# Designing an antibody against a YhbY family protein

The target is a YhbY family RNA-binding protein from a Candidatus Bathyarchaeota archaeon, possibly just one domain of it.

Target sequence: MRGGQKISDVKGEGPSKKKFRRLSERSASAKPKIWVGKAGLTDEFITQLKKQLKVDKLVKVKVQKSFASVHGMNEITGAAAAATGAYVIDVRGRTFTLYREKDDVSETS

Starting antibody Fv: VH: EVQLVESGGGVVQPGRSLRLSCAASGFTLSDVTTHWVRQAPGRGLEWVAVIWLDESYKHYVDSVKGRFTISRDNSKNTLYLQMNSLRAEDTAVYFCASNPLYRGNILVYWGQGTLVTVSS VL: DIQMTQSPSSLSASVGDRVTITCRASQSVIGSLNWYQQKPGKAPNLLIFATDRLVSGVPSRFSGSGSGTEFTLTISSLQPEDFAAYYCLQVLIIPWTFGQGTRLEIK

Modelled complex:
């Protein structure tokens, strides 16, 4: 089983080693909040995922078997993280968990 | 301190081979995806190849498929690009760059590049 | 493969100007779009990732926007150090593809 990967800090703000460990532990017990269906990573799905990340900060995503069987979970997770700018906390089975620190300043009208 | 240092560039004739190296320090190459990106003189950037944490996952831009091979030696923490059957259009500065997976597909750390010149 | 078309290919501007650079993708990249700055003889520097996420330490005069197939990089008030080449990069589908670049020059 592959949990959160050992990760060097990206330039700027990112979870500390201690925070990453706590987030990984929370991810292990969390239930999926949002699902990737057969249509995959659509613009509409990414919009919904960004919205959920701003609210919950830590979001576990389940991937439908039909989509995961065509695409690898690492590819799917990487694409979702790239589209949202969120941190990857965990990839486990057909789930992945993303984390976004709150961005109060950029939450505007 | 994170550092990537490319080496192995030079002047070669068409049809010859070169092997580029990219030595990493401050992090472990097997924990990240690592890429080669090139830039012809006076031209734009071109993505060339990637190797994943699992060395069996490799991909290349079409123009180099079958001629270039990306590889990694974990004991030396070094990335390689074996370039065979070189052509004039392969002339470029070659950069290695790393993508820490926890942020998806971001090329954050870059070397300074090594120049490969393919000419008669 | 996804083609990235960047415009303009070059641009002359004065310090203090507002500058906009556009990238258009041949198909949706779902916001998996990064912006790089490159100064002569140097490696590229990441400015913006995920369309609009500013890298820590990058000045707030830089911003990104867009969705689907069309993306913009904006510099709100151009500074002397901003004269450089700029590239977008789609990171959704291998092979990753850069725009052809925009050379931003002092007028």

The site centers on an alanine-rich target helix ending at T84 and continues through G85 to a strand carrying Y87 and V88. Target L41, D43 and I46 lie alongside. Numbering runs sequentially along each chain, without an antibody numbering scheme.

All structures and binding effects here are computed and would need experiments to confirm them. Each design is built on and compared with the current lead, initially the starting antibody. Its substitutions carry forward only if it takes the lead.

## The heavy-chain loops and CDR-L1

What does heavy-chain L53H do? The CDR-H2 leucine only grazes target R2 and Q5. The result is a predicted gain, and this design becomes the current lead. Histidine makes no steady contact, but the pose shifts and heavy-chain Y102 now packs against target F20, so any benefit is probably indirect.

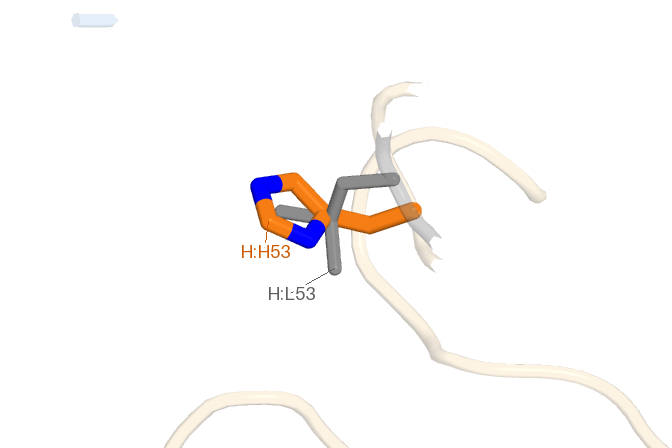
Heavy-chain L53H, with the old side chain gray and the new one orange; target residues, blue in these close-ups, are too distant to appear here. Dashes in these pictures mark polar contacts in a single prediction; the description keeps to bonds found in a majority of the models.

How does heavy-chain L101P + Y102G with light-chain I30T fare? L101 has no steady partner, Y102 packs against target F20 and Y87 and hydrogen-bonds backbone to backbone with V88, and I30 rests on target L41, I46 and A83. The design comes out behind in the prediction. All three new residues merely brush the target, although light-chain R53 gains a salt bridge to target D104. Lost packing is a likely cause, but no single substitution can be blamed.

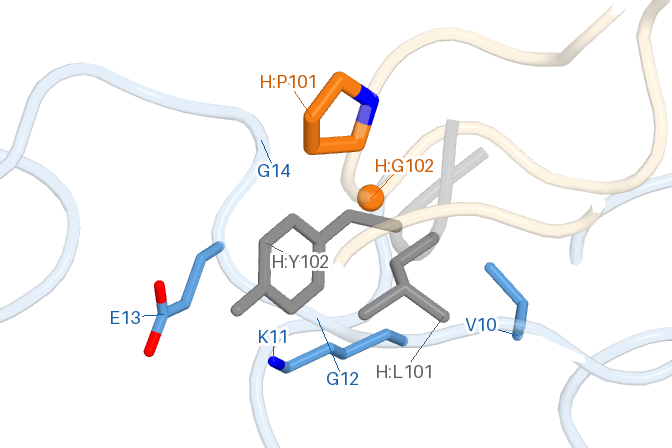
Heavy-chain Y102G + L101P beside target V10 through G14.

What about light-chain I30G alone? The branched isoleucine covers the nonpolar patch of target L41, I46 and A83. Removing it brings a large predicted loss. Glycine only skims target D43, and new packing of light-chain L92 against target L41 does not compensate. The patch appears to need a hydrophobic side chain over it.

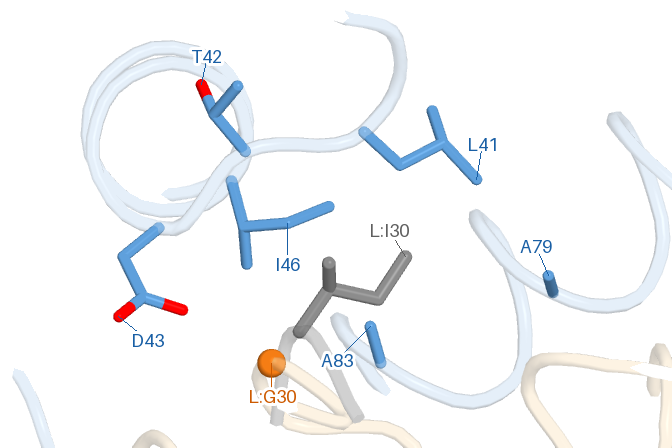
Light-chain I30G near target L41, D43, I46 and A83.

What follows from heavy-chain Y109V? This CDR-H3 tyrosine lies against target V10 and K11. The prediction hardly moves. In a shifted pose, valine packs against target I7 instead, perhaps trading one modest contact for another.

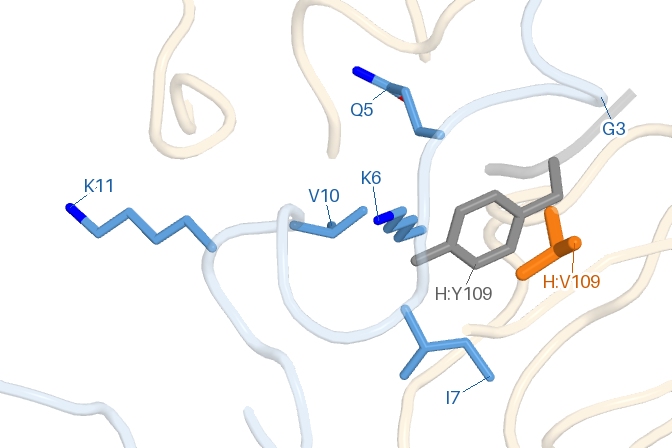
Heavy-chain Y109V with target I7, V10 and K11.

## The alanine-rich helix and the heavy-chain periphery

How does the complex respond to light-chain S32F? The serine sits against target A82 and hydrogen-bonds to the backbone of A83. Phenylalanine is predicted to destabilize the complex severely, and no reliable pose emerges. With the helix so close, there is probably no room for a ring.

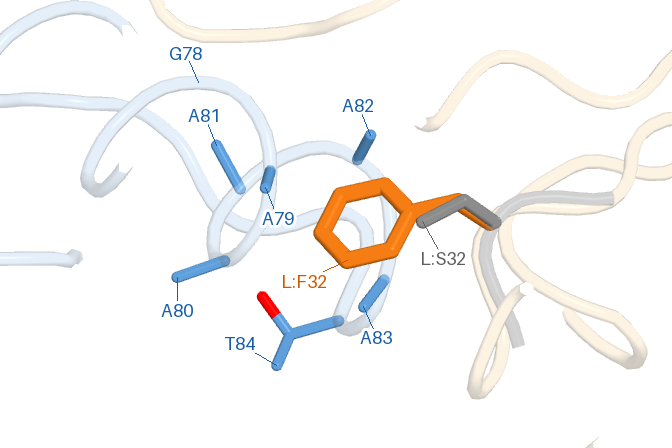
Light-chain S32F beside target G78 through T84.

Does heavy-chain T28V matter? This CDR-H1 threonine has no lasting target contact. The design comes out level in the prediction. Valine makes no steady contact either, while the pose shifts and heavy-chain Y102 leaves target F20, suggesting that this contact is dispensable.

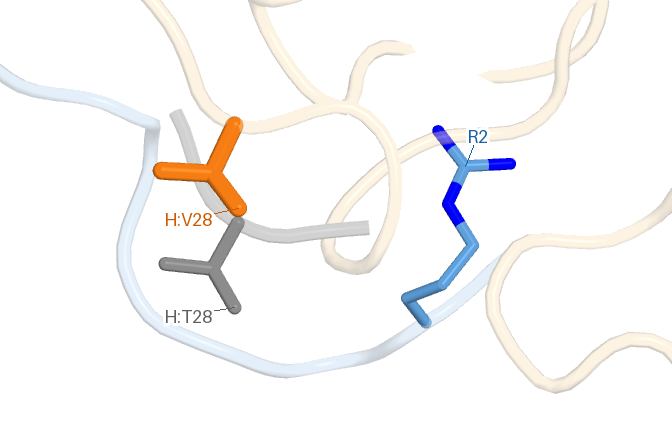
Heavy-chain T28V near target R2.

What happens with heavy-chain R103S and light-chain S32W + V91W? R103 packs against and hydrogen-bonds to target Y87, S32 meets target A82 and A83, and V91 lightly touches A82. The predicted loss is large. No credible pose remains. Tryptophan at 32 may crowd the helix as phenylalanine seemed to, though the other substitutions could contribute.

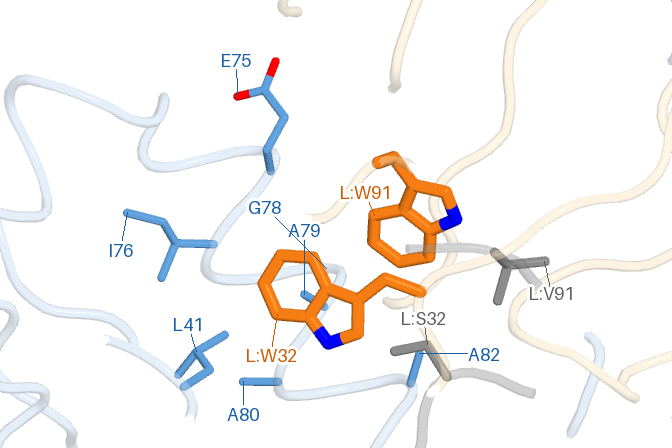
Light-chain S32W + V91W near target L41, G78, A79 and A82.

What is the effect of light-chain A50L? This CDR-L2 alanine packs against target T84, and its backbone hydrogen-bonds to target K50. The design falls far behind in the prediction. It has no dependable pose, plausibly because leucine cannot fit against the end of the helix.

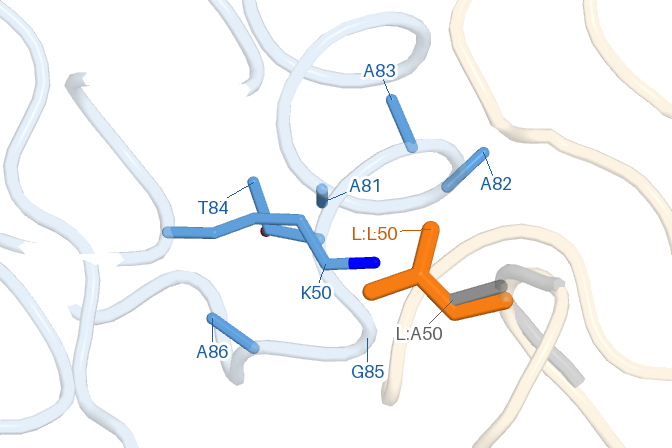
Light-chain A50L with target K50, T84 and G85.

Where does heavy-chain Y102N lead? The tyrosine ring contacts target F20 and Y87, while its backbone pairs with target V88. Predicted binding is essentially unchanged. Asparagine packs against target I7 and keeps the V88 hydrogen bond. The backbone pairing, which the earlier glycine design lacked, may matter more than the ring.

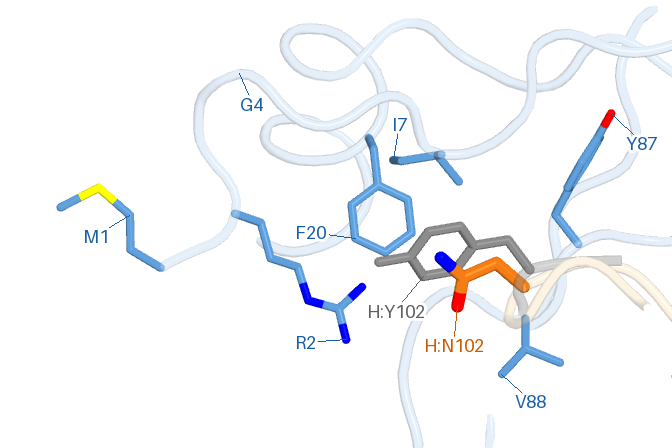
Heavy-chain Y102N with target I7, F20, Y87 and V88.

And light-chain A50V? Again the residue replaced is the alanine touching target T84 and K50. Valine is predicted to destabilize the complex greatly. No trustworthy pose is found. Like leucine, it keeps the position nonpolar while adding bulk, which points to size as the problem.

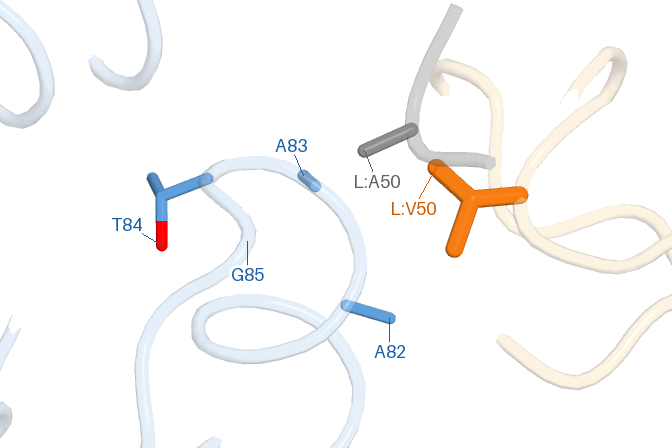
Light-chain A50V beside target A82 through G85.

## CDR-L1 and CDR-H3 together

How does heavy-chain V32I combine with light-chain S32D + S56D? V32 has no steady contact, S32 lies against target A82 and A83, and S56 hydrogen-bonds to target E13. A large predicted loss follows. The pose is uncertain, so explanations are tentative: aspartate at 32 would put charge against nonpolar alanines, and aspartate at 56 could repel target E13.

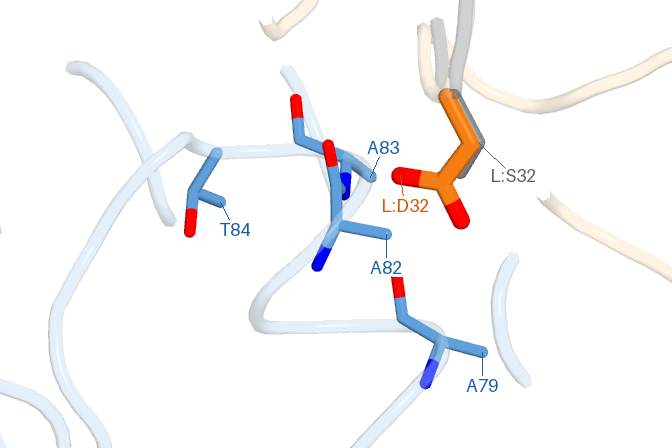
Light-chain S32D near target A79, A82, A83 and T84.

What comes of heavy-chain N105R with light-chain I30G + I94R? N105 packs against target A82, I30 covers target L41, I46 and A83, and I94 has no steady partner. This design comes out far behind in the prediction. No convincing pose forms. I30G gave a large predicted loss alone, so the arginines cannot be judged here.

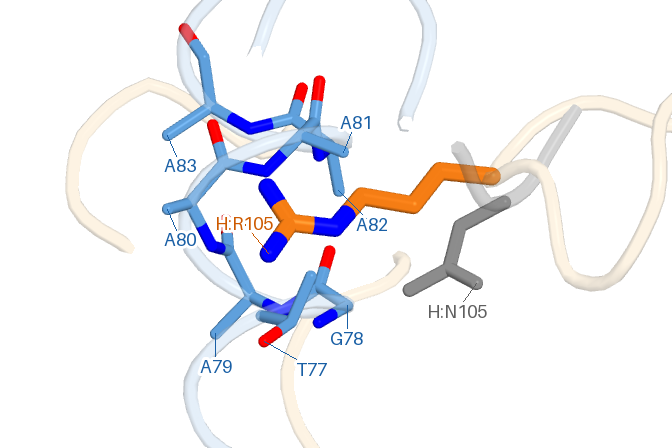
Heavy-chain N105R beside target T77 through A83.

What about heavy-chain R103N with light-chain I30K + G31L? R103 engages target Y87, I30 occupies the nonpolar patch, and G31 skims target D43, A82 and A83. The combination is predicted to destabilize the complex strongly. With no reliable pose, the cause stays open: lysine brings charge to a hydrophobic surface, leucine may crowd the helix, and asparagine lacks arginine's reach.

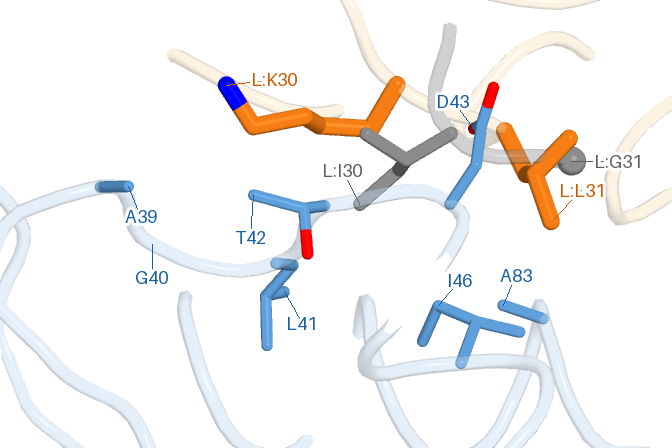
Light-chain I30K + G31L near target L41, D43, I46 and A83.

How does heavy-chain L101P + N105F with light-chain S32A fare? L101 has no steady contact, N105 and S32 both pack against target A82, and S32 hydrogen-bonds to the target A83 backbone. The design comes out ahead in the prediction and becomes the current lead, carrying all three substitutions forward.

In the shifted pose, F105 spreads across target A81, A82 and G85, whose small size plausibly leaves a flat surface for a ring. A32 keeps the A82 packing without the hydrogen bond. P101 grazes target E13 and Y87, and heavy-chain P100 now packs against E13. The substitutions arrive together, so none can take sole credit.

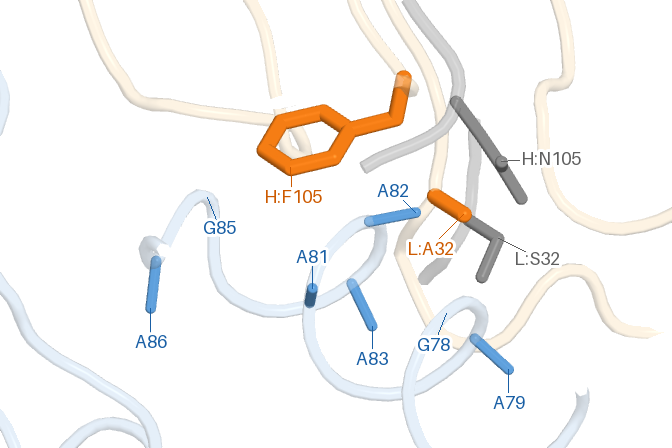
Heavy-chain N105F and light-chain S32A with target A81, A82, A83 and G85.

## CDR-L2 and the flanks of the site

What does light-chain F49H + T51Q + D52Y do? F49 packs against target G85, T51 brushes target K50, and D52 forms a salt bridge with K50 while lying near the like-charged target E107. The outcome is a large predicted loss.

Histidine still meets G85, but glutamine has no steady contact and tyrosine only grazes target S109. Heavy-chain W52 gains target N74 and E75, and F105 trades target A81 for G78. Heavy-chain P100 loses target E13, and Y102 loses target Y87. The missing salt bridge and shifted pose may both contribute.

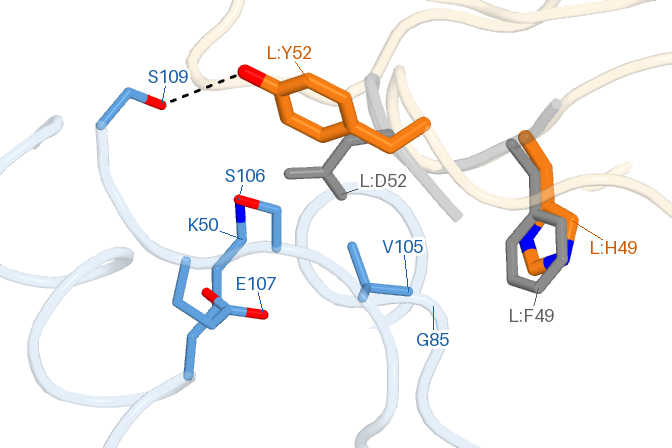
Light-chain D52Y + F49H near target K50, G85, E107 and S109.

Does heavy-chain Y109T make a difference? In the current lead, the tyrosine packs against and hydrogen-bonds to target E13. The prediction is about even. Threonine has no steady contact, and heavy-chain P100 also leaves E13. As with valine earlier, the tyrosine seems to add little.

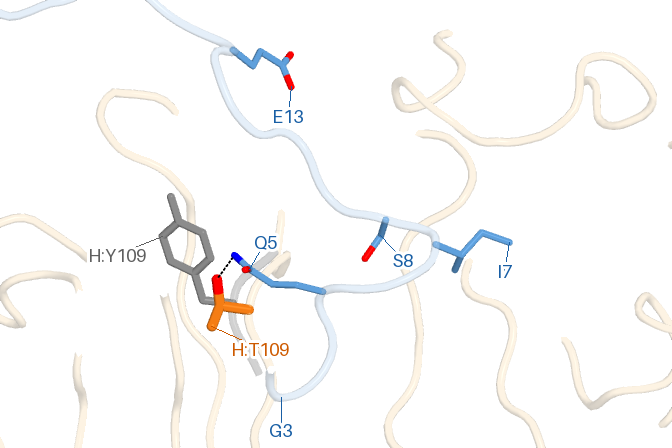
Heavy-chain Y109T with target I7, S8 and E13.

What results from heavy-chain R103Q with light-chain I30F + L92I? R103 hydrogen-bonds to the target G85 backbone and to Y87, on which it also packs. I30 covers target L41, I46 and A83, and L92 rests on target A79. The design lands far behind in the prediction.

Glutamine keeps those contacts except the Y87 hydrogen bond, and I92 retains A79. Phenylalanine meets target L41, T42 and D43, leaving I46 and A83. Light-chain A50 and D52 lose their bonds to target K50, and heavy-chain P100 loses target E13. A poorly fitting ring may displace the light chain, though its effect is not isolated.

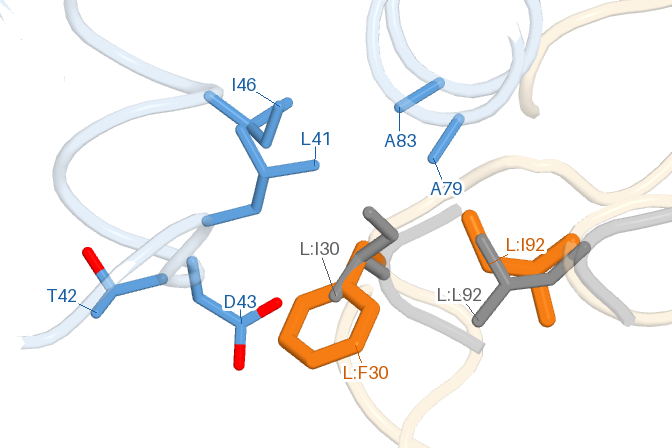
Light-chain I30F + L92I with target L41, D43, I46, A79 and A83.

## The whole interface

The best design overall carries heavy-chain L53H + L101P + N105F and light-chain S32A. It comes out far ahead of the starting antibody in the prediction, with a confidently modelled interface.

Its sequence: VH: EVQLVESGGGVVQPGRSLRLSCAASGFTLSDVTTHWVRQAPGRGLEWVAVIWHDESYKHYVDSVKGRFTISRDNSKNTLYLQMNSLRAEDTAVYFCASNPPYRGFILVYWGQGTLVTVSS VL: DIQMTQSPSSLSASVGDRVTITCRASQSVIGALNWYQQKPGKAPNLLIFATDRLVSGVPSRFSGSGSGTEFTLTISSLQPEDFAAYYCLQVLIIPWTFGQGTRLEIK

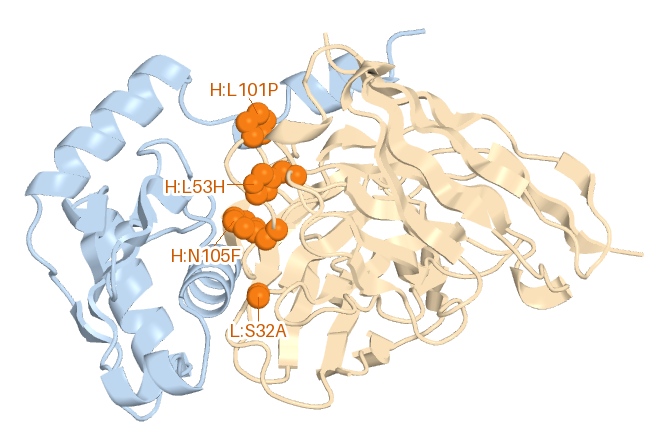
The final complex, with the target pale blue, the binder pale orange and side chains that differ from the start as orange spheres.

## What this target wants from a binder

The predictions favor a close fit around the alanine-rich helix. Light-chain 30 suits a branched hydrophobe, isoleucine, over target L41, I46 and A83. Light-chain 32 suits alanine or serine against target A82, and light-chain 50 suits alanine against target T84. Heavy-chain 105 accommodates phenylalanine across target A81, A82 and G85, although that substitution appears only in combination.

They also favor keeping heavy-chain R103 against target G85 and Y87, and light-chain D52 paired with target K50, again on evidence from combined substitutions. Heavy-chain 28, 102 and 109 are more tolerant, and histidine at heavy-chain 53 is preferred to leucine despite making no steady contact.

Above all, the predictions argue against adding bulk at light-chain 32 or 50 and against uncovering the nonpolar patch beneath light-chain 30.